# Editing an antibody against a bacterial acetyltransferase

The target is a bacterial acetyltransferase, possibly one domain of a larger protein. The site spans strands and a loop near the start of its chain, a neighboring strand, and a helix with its flanking loops.

Target sequence: MISYKLGLEYINWSELFNLYEKVGLLRRFIENREFDKIQSAFQKSCKVVTAWDGEKLVGSCRMLSDSICYGAVFNVGVLPEYQKKSVGKGMMNLLLKGEENITIHLTSTFGNEDFYKKLGFKKHKTAYSKYPFESKYVED

Starting antibody Fv: VH: EVQLQQSGAELVRAGSSVKMSCKASGYTFTGYAMNWVKQRPGQGLEWIGYIIPSYGTTKYNEKFKGKTTLTVDKSSSTAYMQLRSLTSEDSAVYFCAREILQDDIFMMDYWGQGTTLTVSS VL: DIQMTQTTSSLSASLGDRVTISCRASQDISNYLNWYQQKPDGTVSLLIYYASKLHSGVPSRFSGSGSGTDYSLTISNLEQEDIATYFCQQNKNGVLTFGGGTKLEIK

Modelled complex:
Amino acid sequence: MISYKLGLEYINWSELFNLYEKVGLLRRFIENREFDKIQSAFQKSCKVVTAWDGEKLVGSCRMLSDSICYGAVFNVGVLPEYQKKSVGKGMMNLLLKGEENITIHLTSTFGNEDFYKKLGFKKHKTAYSKYPFESKYVED
Amino acid sequence: EVQLQQSGAELVRAGSSVKMSCKASGYTFTGYAMNWVKQRPGQGLEWIGYIIPSYGTTKYNEKFKGKTTLTVDKSSSTAYMQLRSLTSEDSAVYFCAREILQDDIFMMDYWGQGTTLTVSS
Amino acid sequence: DIQMTQTTSSLSASLGDRVTISCRASQDISNYLNWYQQKPDGTVSLLIYYASKLHSGVPSRFSGSGSGTDYSLTISNLEQEDIATYFCQQNKNGVLTFGGGTKLEIK
């Protein structure tokens, strides 16, 4: 049975870093061993949700928000062996709970667009992103 | 074992305020939202709202907005509910209940024993 | 708000009976429905979640069914400890509402 928790109090940071390494998110920070920066980013998030199989961390995601107008979802990751078991849906349901009155943005990785569409997200017609490096997720 | 221990019965005058408590044990208090529920005889159960202890964020049923304030003390694993401007309509049993998410639905899996509030004129 | 209606407020039955308690929502709630039991001493426990799933530790004589707007809780082989009031509760839209409750008594 998968359980979902709010907050940072239960996080073993090494386990969280291993999760994101396996999922392929936050790669630049992990490869440069900038784990303190990852921890700081989570500590600055207005909401963090983690997913657990017993005591094993199997998923994680976070939201930045002013809690008035806008929020942004980042780093939605589920261990490969737990994908397609509704873990991502459960994390997002808890993350979005009570956020019905703000505009929430995110970007999907390739191949995961339908997951977010089923959660009620729609494609943004005028979205723009500025990356501090070359990225396959933007066009000229 | 998960336990939610609520404060004792209150007898208070109309027009005053009251603050009741719900002390959690047997689980990590900050990991789960805490709901509050009102029960008047013959009226069944009414949801008041919830608080997320990790972040202090609240959501209220519109009927109770302005009447109630939900707070927590993370260091003591205790949730509080304050009711203000009391009337006889506020006489009821009040429950705290832990919320979990399982199989895409939220549910209240553990409830406190209830706090009886009697408002006198 | 989604209104939840339990039209039967009180029900009497004999030990060993099969009892069904009904709950109706004012609109489709897509099985986002839970059932709670309140014992005479005031103690509240979760019985059924997601319309039909049995909460851990709940006896198998309890079952839930229904869809859309119409839901039921069934107790087979009624026992003395089943004397309680039963409430349905919806959580479709994040604003929780309860039915008025059905008090079950043993003849």

Binder residues are marked heavy or light and numbered sequentially along each chain. Every structure and effect described here comes from computer prediction, not measurement. Each candidate is compared with the baseline, the best design so far.

## Heavy Tyr50 to Ala

Heavy Tyr50, in CDR-H2, rests against target Lys97. Is alanine here a gain, a loss or a wash?

A large predicted loss, with no reliable placement of the antibody. The ring probably supports the lysine's long side chain, which a methyl group cannot reach.

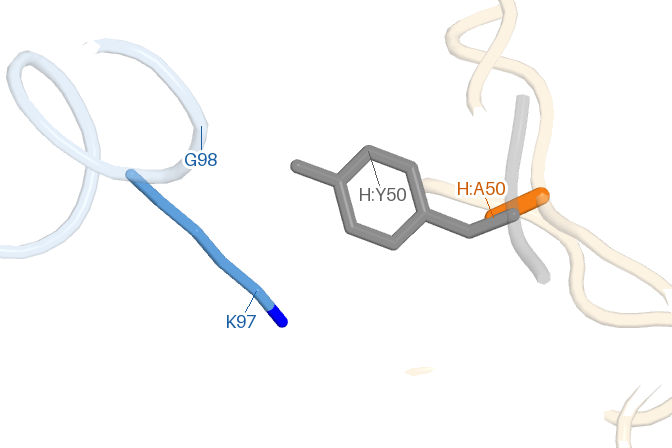
Heavy Tyr50 to Ala beside target Lys97 and Gly98, with the old side chain gray, the new one orange and target residues blue. Each close-up shows one of several predicted models, with close polar atoms joined by dashes; the discussion ignores those that don't recur across predictions.

## Heavy Thr30 to Ala

Heavy Thr30, in CDR-H1, hydrogen-bonds to target Glu9. How would binding shift with alanine?

It is predicted to strengthen, and this candidate becomes the baseline. Heavy Ala30 lies against target Glu9, and its backbone hydrogen-bonds to target Tyr10. The smaller side chain may let the loop settle more comfortably.

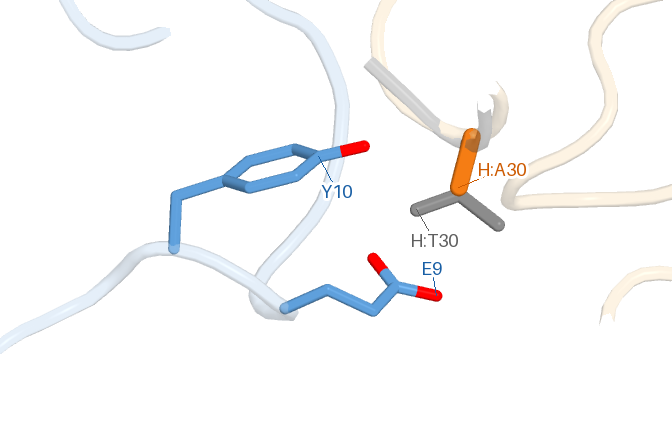
Heavy Thr30 to Ala beside target Glu9 and Tyr10.

## Heavy Ile52 to Val, Tyr55 to Phe and Asp104 to His

In CDR-H2, heavy Ile52 contacts target Leu6, while heavy Tyr55 lies against target Gly7, Cys46 and Lys47 and hydrogen-bonds to the Val48 backbone. Heavy Asp104, in CDR-H3, forms a salt bridge with target Lys89. Would you call this variant a gain or a loss?

Seemingly a large loss, with the modelled pose now uncertain. The edits remove a methyl group, a hydroxyl and a negative charge, and any could be responsible.

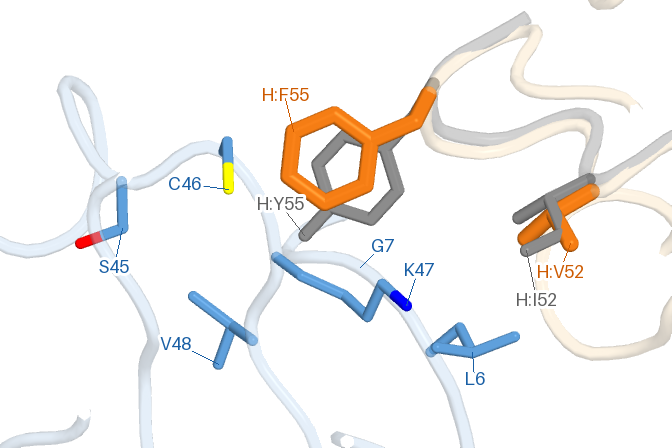
Heavy Tyr55 to Phe and Ile52 to Val, laid onto the baseline pose near target Leu6, Gly7 and Ser45 to Val48.

## Heavy Tyr55 to Arg, Lys59 to Arg and Glu99 to Asn

Heavy Tyr55 bonds to the target Val48 backbone. Heavy Lys59 (CDR-H2) and Glu99 (CDR-H3) form salt bridges with target Glu100 and Lys97, respectively. Suppose someone swapped in these edits: would that be an upgrade?

No, a steep predicted downgrade, without a dependable pose. Heavy Arg59 keeps its charge, so likelier causes are the neutral heavy Asn99 and the positive heavy Arg55 near target Lys47.

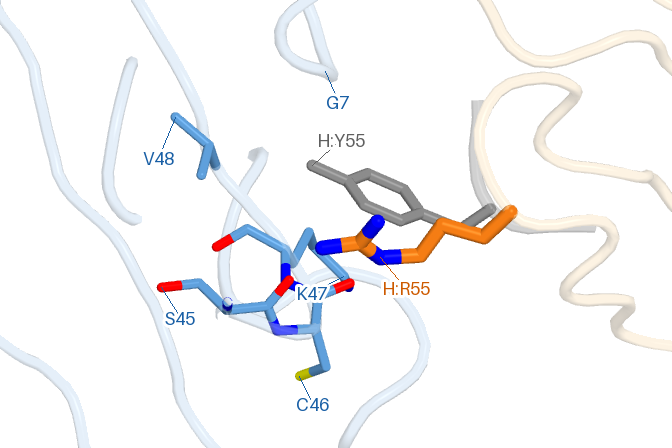
Heavy Tyr55 to Arg, laid onto the baseline pose near target Gly7 and Ser45 to Val48.

## Heavy Ala30 to Thr, Glu99 to Asp and Gln102 to Val

Heavy Ala30 contacts target Glu9 and Tyr10, heavy Glu99 pairs with target Lys97, and heavy Gln102, in CDR-H3, touches target Met1. Quick check: gain, loss or wash?

A large computed loss, leaving the docking unresolved. Restoring threonine undoes the earlier gain, but the starting design docks with it. The shorter aspartate may struggle to reach the lysine, and valine may also contribute.

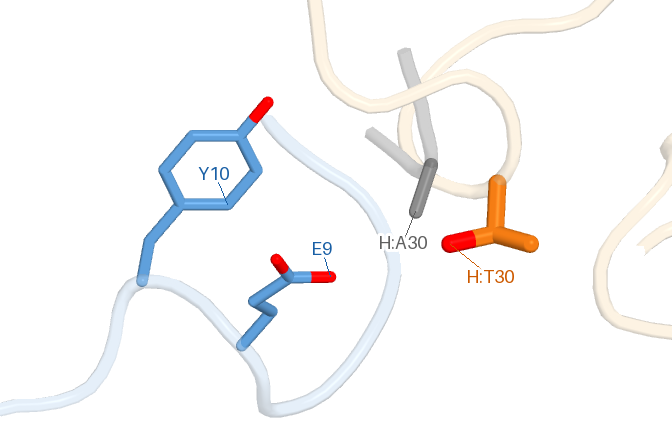
Heavy Ala30 to Thr beside target Glu9 and Tyr10.

## Heavy Ala30 to His, Gly31 to Ala and Ser54 to Thr

Heavy Ala30 sits against target Glu9, and heavy Gly31 bonds backbone to backbone with target Leu6. Heavy Ser54, in CDR-H2, hydrogen-bonds to target Glu9 and the Leu6 backbone. How would binding respond?

It is predicted to weaken sharply, and no convincing pose emerges. Each edit adds bulk where the chains approach closely, so crowding is plausible.

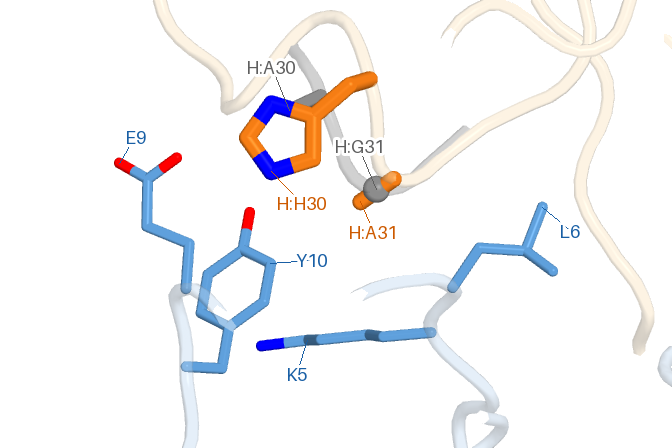
Heavy Gly31 to Ala and Ala30 to His near target Lys5, Leu6, Glu9 and Tyr10.

## Heavy Thr28 to Phe, heavy Tyr55 to Trp and light Asn93 to Arg

Heavy Thr28, in CDR-H1, contacts target Tyr10, and heavy Tyr55 lies against target Gly7, Cys46 and Lys47. Light Asn93, in CDR-L3, grazes target Glu100. Is this variant a gain or a loss, in your view?

A large predicted loss, with no trustworthy pose. Tryptophan is bulkier than tyrosine and lacks its hydroxyl, which may matter, though the other edits cannot be cleared.

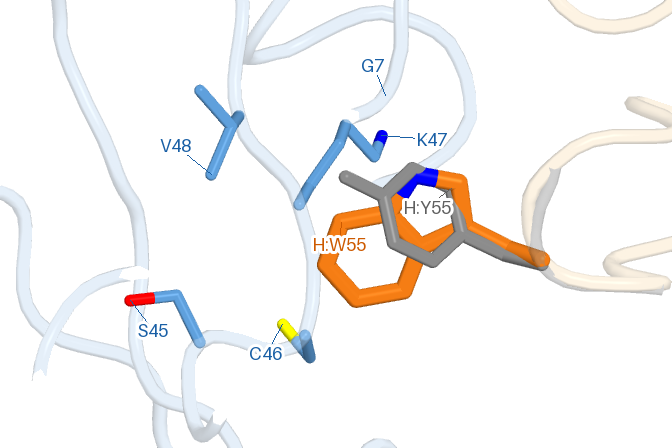
Heavy Tyr55 to Trp, laid onto the baseline pose near target Gly7 and Ser45 to Val48.

## Heavy Thr28 to Gln, Leu101 to Ser and Gln102 to Thr

Heavy Thr28 touches target Tyr10. In CDR-H3, heavy Leu101 rests on target Tyr4 and Gly90, and heavy Gln102 on target Met1. Suppose these edits went in: an upgrade?

Yes, a predicted upgrade, and the baseline takes all three. Heavy Gln28 lies against target Tyr10 and Lys5, hydrogen-bonding to the lysine, and the heavy Phe29 backbone gains a bond to target Tyr10. Heavy Ser101 only brushes target Tyr4 and Leu94, and heavy Thr102 target Tyr4 and Gly90. Glutamine's reach may explain the gain, but no edit is isolated.

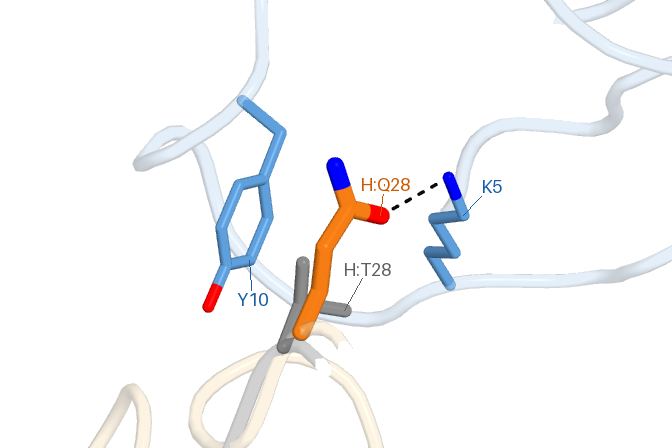
Heavy Thr28 to Gln beside target Lys5 and Tyr10.

## Heavy Phe29 to Thr, Ser54 to His and Asp104 to Ser

The heavy Phe29 backbone bonds to target Tyr10, heavy Ser54 to target Leu6 and Glu9, and heavy Asp104 pairs with target Lys89. Gain, loss or wash?

A predicted loss. Heavy Thr29 keeps the backbone bond, but heavy Ser104 has no lasting target contact. Heavy His54 lies along target Gly7, Leu8 and Glu9, trading serine's hydrogen bonds for one to the Leu8 backbone. That trade may be costly, as may losing a phenylalanine that typically supports CDR-H1 from within.

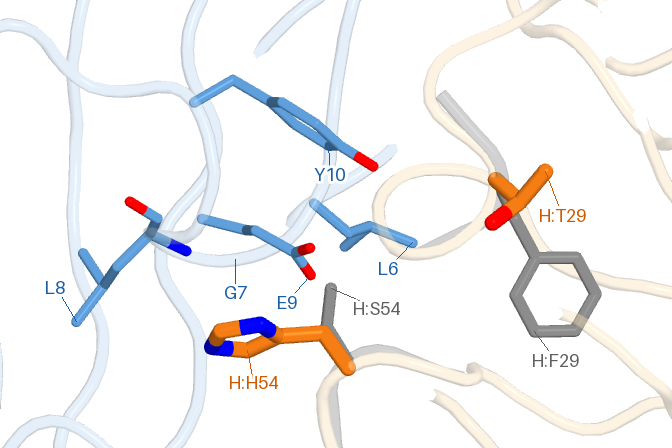
Heavy Ser54 to His and Phe29 to Thr near target Leu6 to Tyr10.

## Heavy Asp103 to Gly

Heavy Asp103, in CDR-H3, leans on target Ser86. How would binding shift with glycine?

It is predicted to stay about level, and the baseline keeps aspartate. The heavy Gly103 backbone hydrogen-bonds to target Asn93, perhaps offsetting the lost side-chain contact.

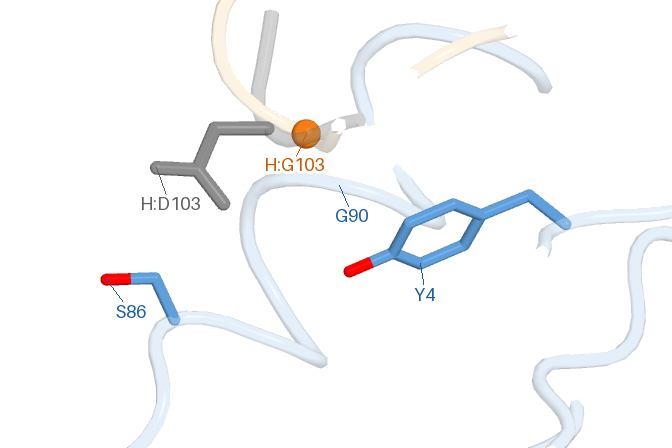
Heavy Asp103 to Gly near target Tyr4, Ser86 and Gly90.

## Heavy Ile52 to Thr, Tyr55 to Phe and Thr102 to Val

Heavy Ile52 covers target Leu6, heavy Tyr55 bonds to the target Val48 backbone, and heavy Thr102 skims target Tyr4 and Gly90. Would you expect a gain or a loss?

Seemingly a large loss, with no settled pose in the prediction. Threonine offers the leucine less nonpolar surface, and phenylalanine cannot make tyrosine's hydrogen bond. Both are plausible causes.

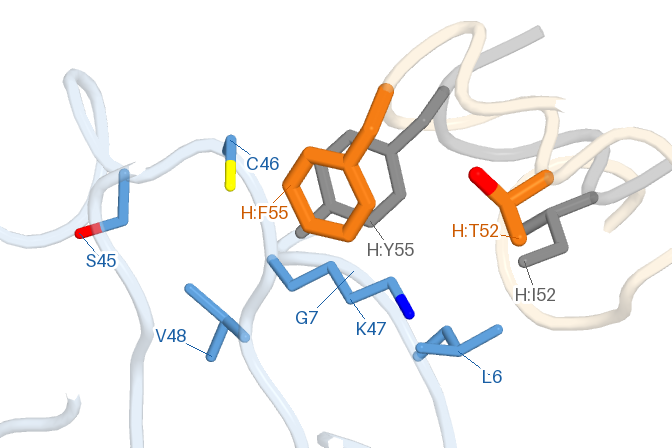
Heavy Tyr55 to Phe and Ile52 to Thr near target Leu6, Gly7 and Ser45 to Val48.

## Heavy Tyr32 to Phe, Tyr55 to Phe and Glu99 to Lys

Heavy Tyr32, in CDR-H1, rests against target Lys5, heavy Tyr55 bonds to target Val48, and heavy Glu99 pairs with target Lys97. Would swapping these in be an upgrade?

No, a severe predicted downgrade, with the antibody's position in doubt. Both hydroxyls vanish, and the charge reversal probably turns attraction to target Lys97 into repulsion.

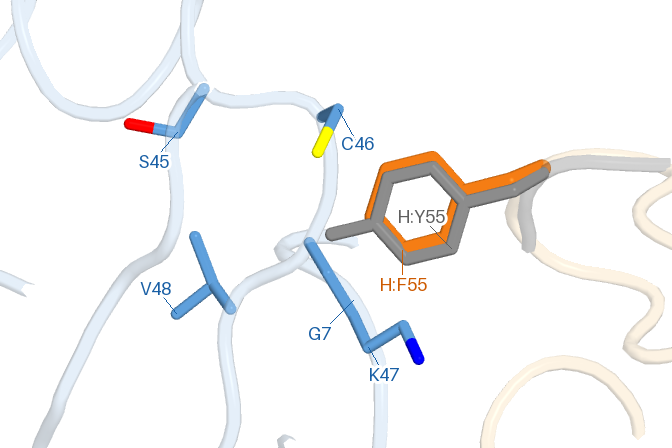
Heavy Tyr55 to Phe, laid onto the baseline pose near target Gly7 and Ser45 to Val48.

## Heavy Asp104 to Asn, Ile105 to Thr and Met108 to Leu

Heavy Asp104 forms a salt bridge with target Lys89, while heavy Ile105 and Met108, also in CDR-H3, make no consistent target contact. Gain, loss or wash?

A predicted gain, and all three edits join the baseline. Heavy Asn104 only grazes target Lys89 and Asn93, and heavy Thr105 and Leu108 still lack lasting contacts. The contacts do not explain this result, though the salt bridge appears dispensable in this combination.

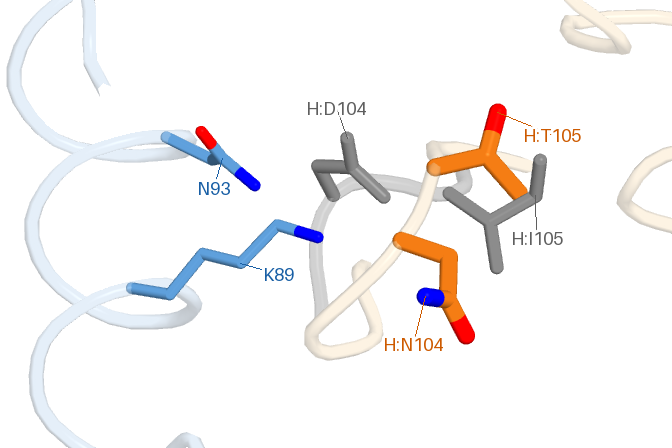
Heavy Asp104 to Asn and Ile105 to Thr near target Lys89 and Asn93.

## Heavy Gln28 to Trp, Ala30 to Leu and Ser54 to Gly

Heavy Gln28 engages target Lys5 and Tyr10, heavy Ala30 contacts target Glu9 and Tyr10, and heavy Ser54 bonds to target Leu6 and Glu9. How would binding shift?

It is predicted to weaken greatly, with no credible pose. The larger side chains may crowd the target loop, while glycine removes serine's hydroxyl.

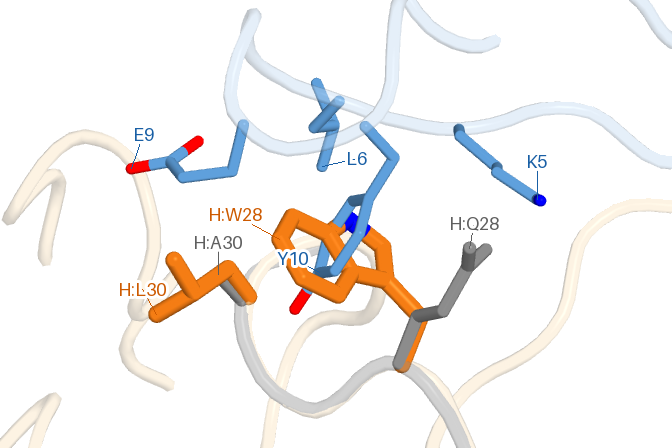
Heavy Gln28 to Trp and Ala30 to Leu, laid onto the baseline pose near target Lys5, Leu6, Glu9 and Tyr10.

## The resulting design

The best design carries heavy Gln28, Ala30, Ser101, Thr102, Asn104, Thr105 and Leu108, with the light chain unchanged. It is predicted to bind far better than the start, with a confidently modelled interface.

Final sequence: VH: EVQLQQSGAELVRAGSSVKMSCKASGYQFAGYAMNWVKQRPGQGLEWIGYIIPSYGTTKYNEKFKGKTTLTVDKSSSTAYMQLRSLTSEDSAVYFCAREISTDNTFMLDYWGQGTTLTVSS VL: DIQMTQTTSSLSASLGDRVTISCRASQDISNYLNWYQQKPDGTVSLLIYYASKLHSGVPSRFSGSGSGTDYSLTISNLEQEDIATYFCQQNKNGVLTFGGGTKLEIK

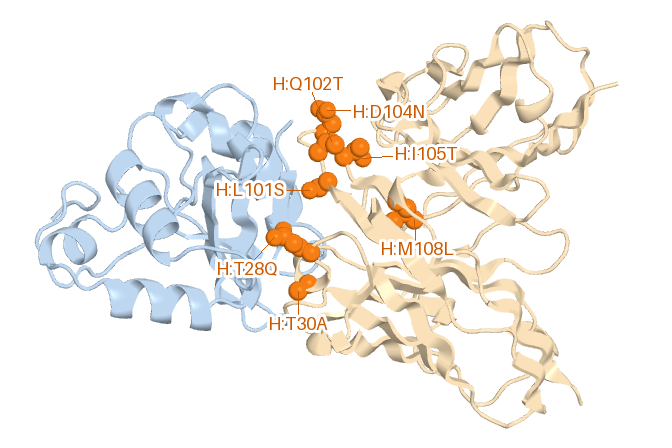
The final complex, with the target pale blue, the binder pale orange and side chains that differ from the start as orange spheres.

## What this target wants from a binder

Along target Lys5 to Tyr10, the predictions favor a close fit with backbone hydrogen bonds. Heavy position 30 does best with a small alanine. Around it, the favored design has a long polar Gln28, compact Gly31 and aromatic Tyr32, with nonpolar Ile52 against target Leu6 and the small hydroxyl-bearing Ser54 near target Glu9. Heavy framework Lys74 also pairs with that glutamate.

At target Lys97, the predictions favor the ring of heavy Tyr50 and the negative charge of heavy Glu99, with heavy Phe106 covering target Asn93, Leu94 and Lys97. Nearby, heavy Lys59 supplies a positive partner for target Glu100. Heavy Tyr55 offers both a ring and a hydrogen bond to the target Val48 backbone. Every candidate replacing heavy Tyr55 or Glu99 fares far worse, although always with other edits present.

Heavy positions 101 to 105 appear more tolerant, accepting small or polar residues in the favored combinations. The predictions argue most directly against cutting heavy Tyr50 down to alanine. More tentatively, they discourage bulk at heavy positions 30 and 31, large aromatics at 28, and replacing Ser54, Tyr55 or Glu99.